# A two-helix minibinder against a CdiA nuclease domain

The starting design was an 85-residue minibinder that lay against its target with two helices. The target was a tRNA nuclease CdiA C-terminal domain-containing protein from an unclassified Fibrobacter, possibly just one domain of it.

Target sequence: MAKLDASLKSAYELAAKNLALTKFPEEDWIRVNGVRLSKTRKIQSEKSKNAKDVLEKEMEIASMLAAAGHFVWMLPENNAVGKNPDAIIDGLIYDFKQVKLSKVEQRFVEALKQANNVVLRLLDERNVSRVLGKIKKHVKNKKVGTLFVIIGSDVRRFDFDEI

Starting binder: SKAKKKREGAEVNLLQLKSGMGQVEIEYGVLKERLAEAEEEGDEEEVKRVKKLLKKYKKQLKDYAESIKDAEEDLKEAEAEEAAE

Binder helix 1 made most of the contacts. Its V12, L15, I26 and V30 rested on the target's K23 and I93, L19, A11 and L4, respectively, while its N13, Q16, Q23 and E27 supplied hydrogen bonds. On helix 2, binder K56 and Q60 met the target's acidic D159, D161 and E162, and binder D63, Y64 and E66 lay by target K143 and V144.

Every structure and binding outcome described here was computed rather than measured. Each mutant was made from, and compared with, the working design, meaning the best binder up to that point.

## Q to R at position 60

The first mutant changed Q to R at position 60, in helix 2, where the glutamine had hydrogen-bonded to target D159 and D161. Predicted affinity went up, and the mutant became the working design.

The arginine formed salt bridges with target D159, D161 and E162, and binder V30 gained contact with target L8. A long, positive side chain probably suited this acidic cluster better than a neutral amide.

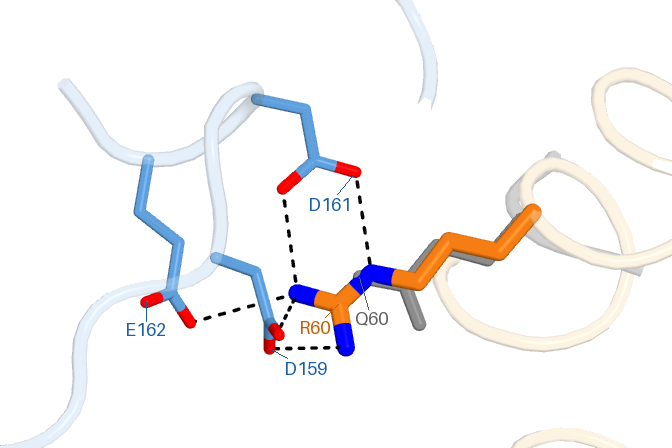
Q to R at position 60 beside target D159, D161 and E162, with the old side chain gray, the new one orange and target residues blue. Throughout, dashed lines are the polar contacts of just the one model drawn; the text goes by what most predictions agree on, which may be fewer bonds.

## E to R at position 27 and R to Y at position 34

Two helix 1 edits came together: E to R at position 27 and R to Y at position 34. The glutamate had packed against and hydrogen-bonded to target Y12 and formed a salt bridge with target R157; the arginine had grazed target L4. The predicted binding outlook was negative, and both edits were dropped.

Binder Y34 packed against target L4. Binder R27 kept the hydrogen bond but put a positive charge near target R157. Repulsion was a plausible cause, although the edits were not separated.

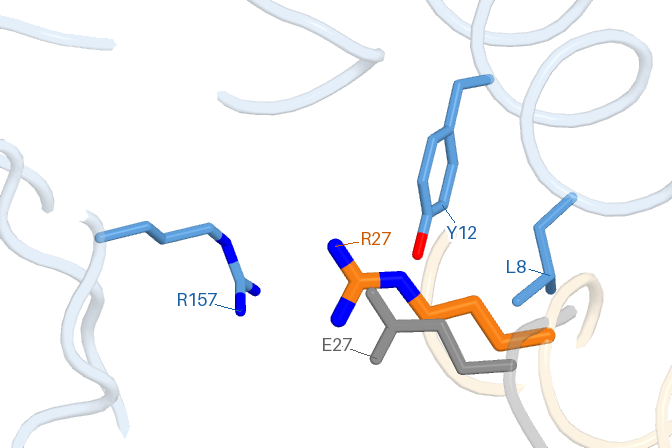
E to R at position 27, with target L8, Y12 and R157.

## Y to T at position 64

The edit Y to T at position 64 replaced a helix 2 ring that had rested on target V144. The prediction came out worse, and the tyrosine stayed.

Threonine scarcely reached the valine. Lost packing may have contributed, though one mutant could not establish that.

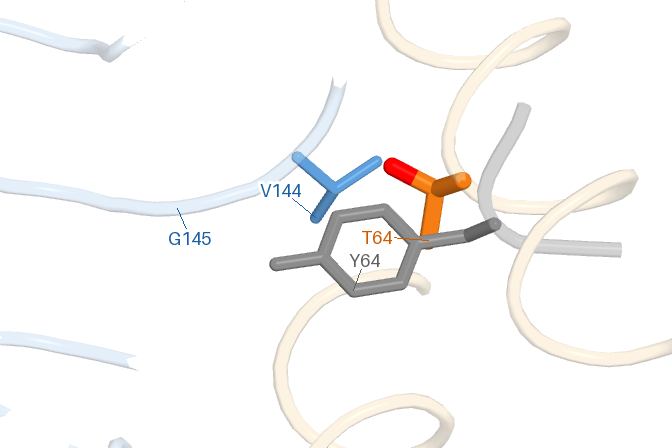
Y to T at position 64, with target V144 and G145.

## V to L at position 12

In helix 1, V to L at position 12 lengthened a side chain that, in the working design, only brushed target K23. The result was a large improvement in predicted binding, and the edit was carried forward.

Leucine packed against K83 and P85 in a target loop. Its extra reach apparently let it meet the proline ring and the hydrocarbon portion of the lysine, nonpolar surfaces that valine had left uncovered.

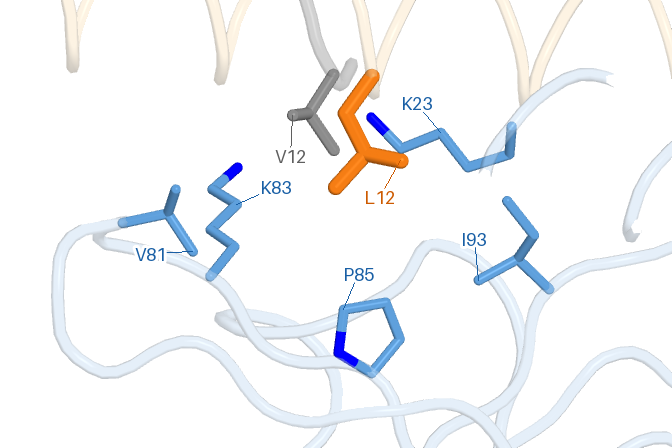
V to L at position 12, with target K23, V81, K83, P85 and I93.

## K to R at position 56

The edit K to R at position 56 altered a helix 2 residue that had formed a salt bridge with target E162. Computed affinity was essentially flat, so the lysine remained.

Arginine made the same bridge, suggesting that either positive group could serve.

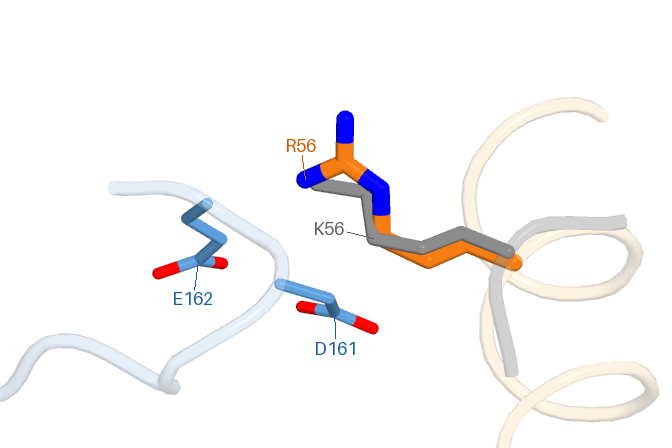
K to R at position 56, with target D161 and E162.

## S to I at position 19 and R to M at position 34

This mutant combined S to I at position 19 with R to M at position 34, both in helix 1. The serine had lightly touched target L19, G91 and L92, and the arginine now lay against target M1. The modelled outlook for binding was neutral, and neither edit was kept.

Binder I19 packed against target L19, and binder M34 against target K3 and L4. Other contacts formed near the target's N-terminus, but binder L12, L15 and I26 lost their packing on target P85, L19 and A11. Gains and losses may have cancelled.

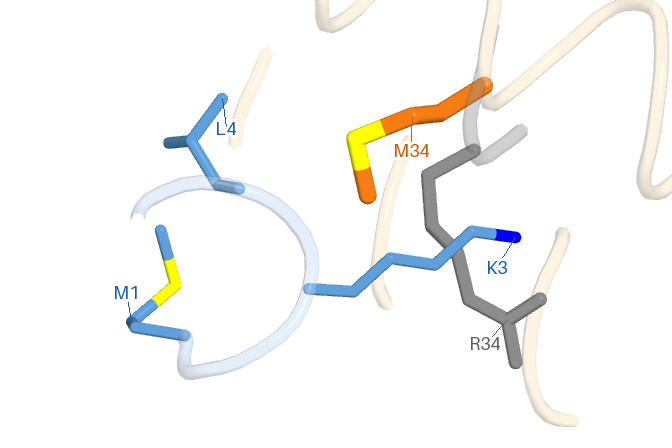
R to M at position 34, with target M1, K3 and L4.

## E to Q at position 27

The edit E to Q at position 27 removed the charge, but preserved the shape, of the residue that engaged target Y12 and R157. The mutant was predicted to bind worse and was set aside.

Glutamine kept the hydrogen bond to target Y12 and touched target L8, but the salt bridge was gone. The binder shifted, and its L12 left target K83 and P85. So conservative an edit pointed to the negative charge as important in holding the binder in place.

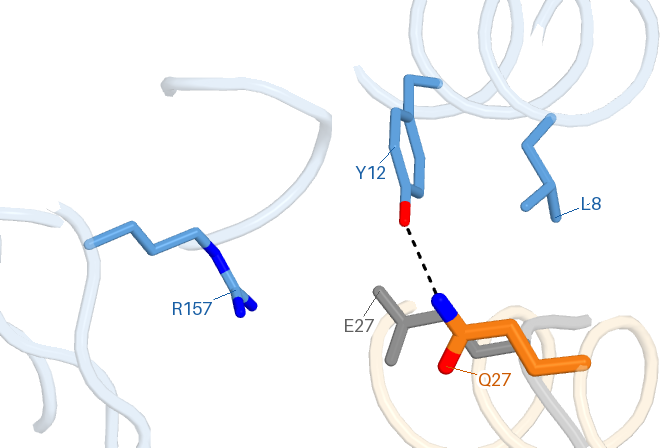
E to Q at position 27, with target L8, Y12 and R157.

## E to Y at position 27

The edit E to Y at position 27 put an aromatic ring in place of the same partner of target Y12 and R157. Predicted binding declined sharply, and the glutamate was retained.

The tyrosine lay against target L4 and L8, making neither of the glutamate's polar interactions. Binder E33 and R34 lost their packing at the target's N-terminus, and binder R60 lost its bridge to target E162. Nonpolar contact seemed a poor substitute for the charge pair.

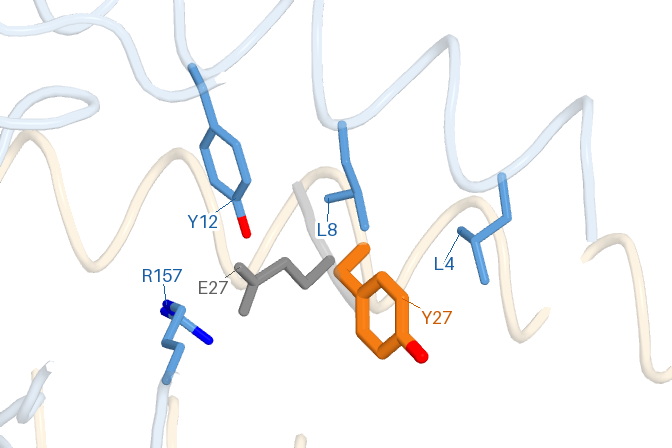
E to Y at position 27, with target L4, L8, Y12 and R157.

## G to V at position 20 and E to R at position 37

Helix 1 received G to V at position 20 and E to R at position 37. The glycine had only skimmed target L92, and the glutamate target M1 and L4. Predicted affinity fell steeply, and the pair was discarded.

Binder V20 packed against target L92, while binder R37 found no stable partner. The binder moved, losing packing at the target's N-terminus and the bridge from its R60 to target E162. Valine may have acted as a wedge, but the other edit could have shared the blame.

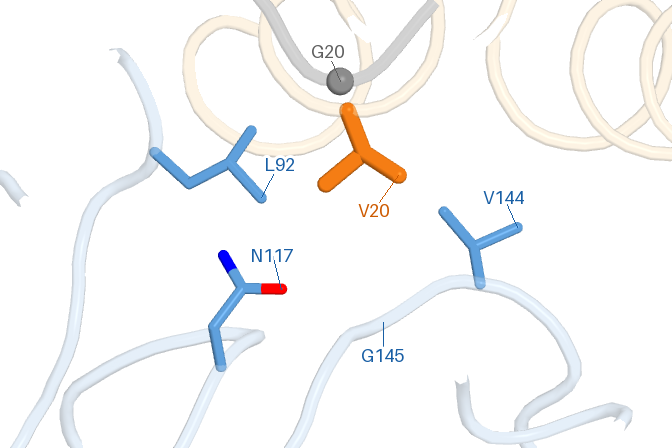
G to V at position 20, with target L92, N117, V144 and G145.

## Y to S at position 64

The edit Y to S at position 64 exchanged the ring on target V144 for a small polar group. The computed binding outlook was neutral, leaving the working design unchanged.

Serine, like threonine, hardly touched the valine. Lost packing alone therefore could not account for the threonine result, and the contacts did not explain the difference.

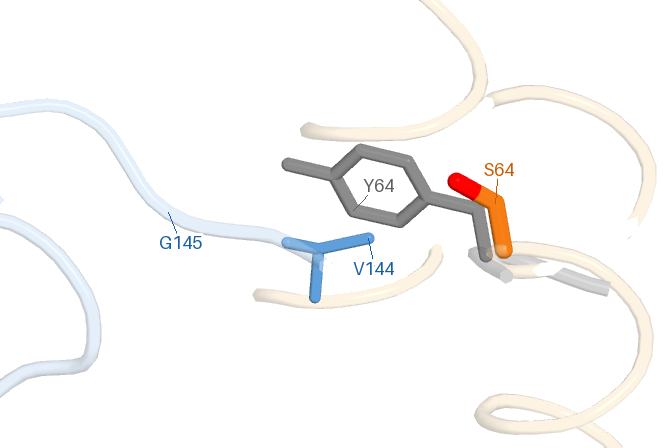
Y to S at position 64, with target V144 and G145.

## Q to W at position 23 and Y to L at position 64

This mutant paired Q to W at position 23, in helix 1, with Y to L at position 64. The glutamine had packed against target Y12 and L92 and hydrogen-bonded to target R157 and the D90 backbone; the tyrosine had covered target V144. The prediction was far worse, and neither edit survived.

Binder L64 still reached the valine. Binder W23 packed against target Y12, L92 and R157 without the hydrogen bonds, while binder E27 lost its packing on target Y12 and binder R60 its bridge to target E162. The bulky indole may have crowded its neighbors, though its effect was not isolated.

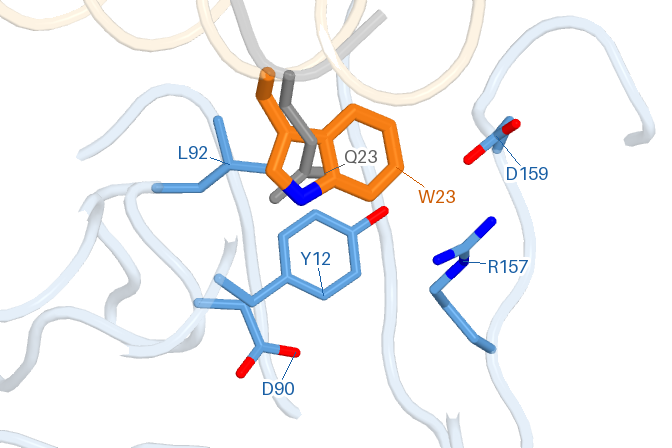
Q to W at position 23, with target Y12, D90, L92, R157 and D159.

## G to Q at position 20

The edit G to Q at position 20 added a flexible polar side chain where glycine had skimmed target L92. The outcome was a large decline in predicted binding, and glycine stayed.

Glutamine packed against target L92 and hydrogen-bonded to target N117, while binder R34 lost target M1. The new contacts did not account for such a drop. Together with the valine mutant, it suggested that the helix needed to pass close to the target here, with little room for a side chain.

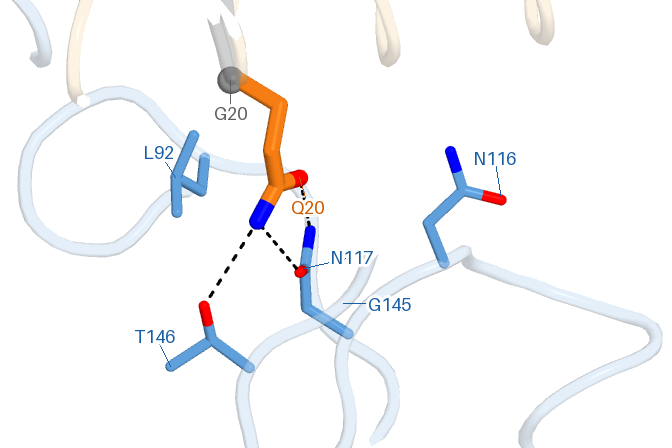
G to Q at position 20, with target L92, N116, N117, G145 and T146.

## E to D at position 33

The edit E to D at position 33 shortened a helix 1 side chain that had leaned on target L4. Modelled affinity was about level, and the edit was not adopted.

Aspartate made no lasting contact, and binder E27 lost its packing on target Y12. Those contacts apparently contributed little by themselves.

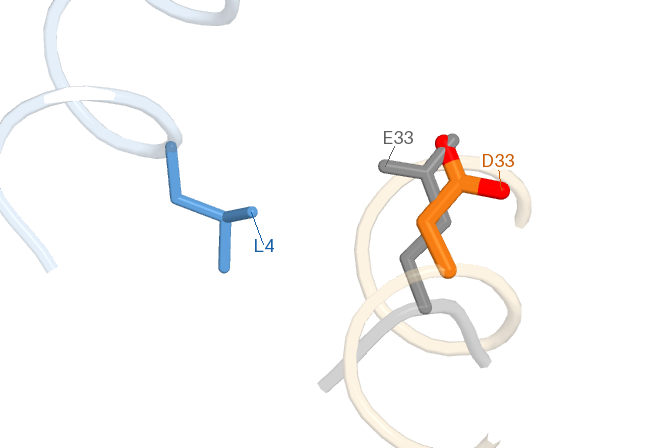
E to D at position 33, with target L4.

## I to F at position 26 and E to L at position 27

Adjacent helix 1 residues were edited: I to F at position 26 and E to L at position 27. The isoleucine had rested on target A11, and the glutamate had engaged target Y12 and R157. The predicted binding outlook was strongly negative, and both edits were dropped.

Binder F26 packed against target S7 and L8, and binder L27 against target L8. The binder shifted, its L12 leaving target K83 and its Q16 leaving target N116. Loss of the salt bridge fitted the other results at position 27, although phenylalanine may have added to the cost.

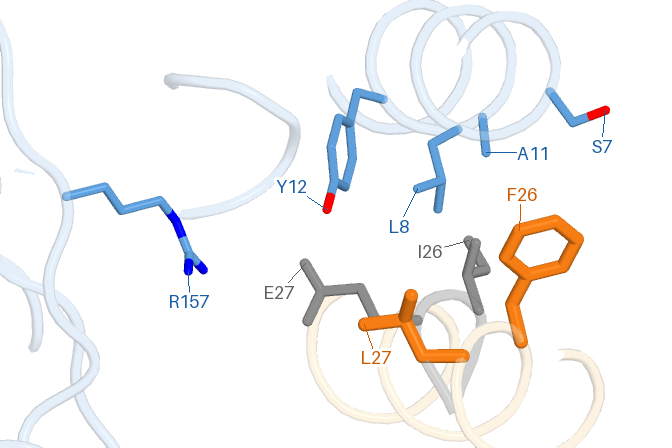
I to F at position 26 and E to L at position 27, with target S7, L8, A11, Y12 and R157.

## Q to H at position 23 and D to H at position 63

This mutant carried Q to H at position 23 and D to H at position 63. The glutamine had contacted target Y12, D90, L92 and R157, and the aspartate, in helix 2, had lain against target K143. Binding was predicted to be better, and the mutant became the working design.

Binder H23 packed against target Y12, D90 and L92, and binder H63 against target K143. Binder S19 settled onto target L19, while binder R60 came near the like-charged target R157. Histidine, like tryptophan, lacked the glutamine's hydrogen bonds, so these were apparently dispensable, and the smaller ring may simply have fitted. Neither edit could be credited alone.

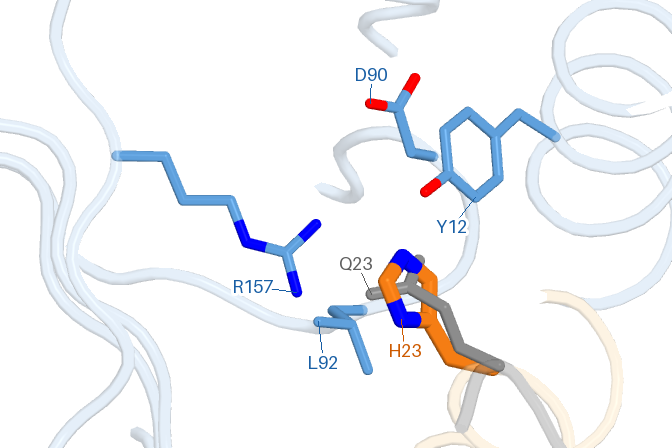
Q to H at position 23, with target Y12, D90, L92 and R157.

## K to E at position 4 and K to R at position 56

The edit K to E at position 4, in helix 1, accompanied K to R at position 56. The first lysine had no stable target contact, and the second bridged to target E162. Predicted binding showed no real change, and neither edit was kept.

Binder E4 also found no partner. Binder R56 kept the bridge and touched target D161, and binder H63 reached target V144. The two positive residues again appeared interchangeable at position 56.

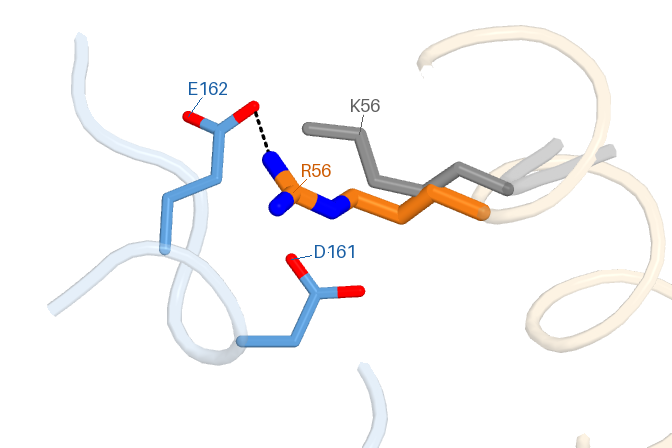
K to R at position 56, with target D161 and E162.

## The final design

The best design carried Q to R at position 60, V to L at position 12, Q to H at position 23 and D to H at position 63. It was predicted to bind far better than the starting design, and its interface was modelled with confidence.

Final binder: SKAKKKREGAELNLLQLKSGMGHVEIEYGVLKERLAEAEEEGDEEEVKRVKKLLKKYKKRLKHYAESIKDAEEDLKEAEAEEAAE

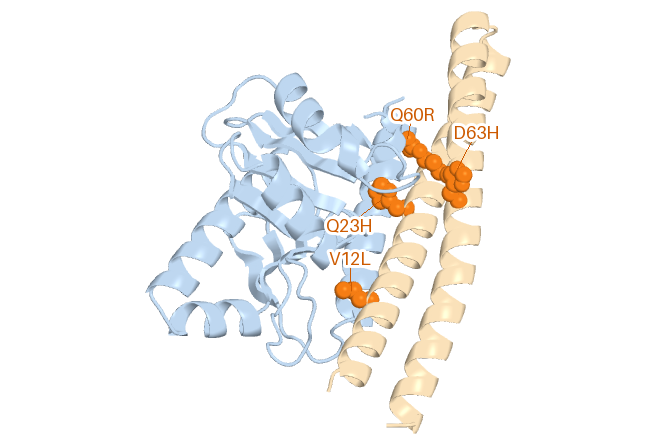
The whole final complex, with the target pale blue, the binder pale orange and the side chains that differed from the start as orange spheres.

## What the target wanted from a binder

The predictions favored leucine at binder position 12, long enough to reach target K83 and P85, and complementary charges at two sites: glutamate at position 27 for target R157 and Y12, and arginine at position 60 for target D159, D161 and E162. Lysine or arginine served equally at position 56. Histidines at positions 23 and 63 were favored as a pair. Binder L15, Q16 and V30 also contacted the target in the final model, but were never varied.

The predictions disfavored every tested replacement of binder E27, both mutants that added a side chain at position 20, and the mutant with tryptophan at position 23. Positions 4, 19, 33 and 34 tolerated some edits without gain, and position 64 gave mixed results. Extra contacts were not enough in themselves: the favored designs paired the target's charges and covered nearby nonpolar surface while keeping glycine where helix 1 passed target L92.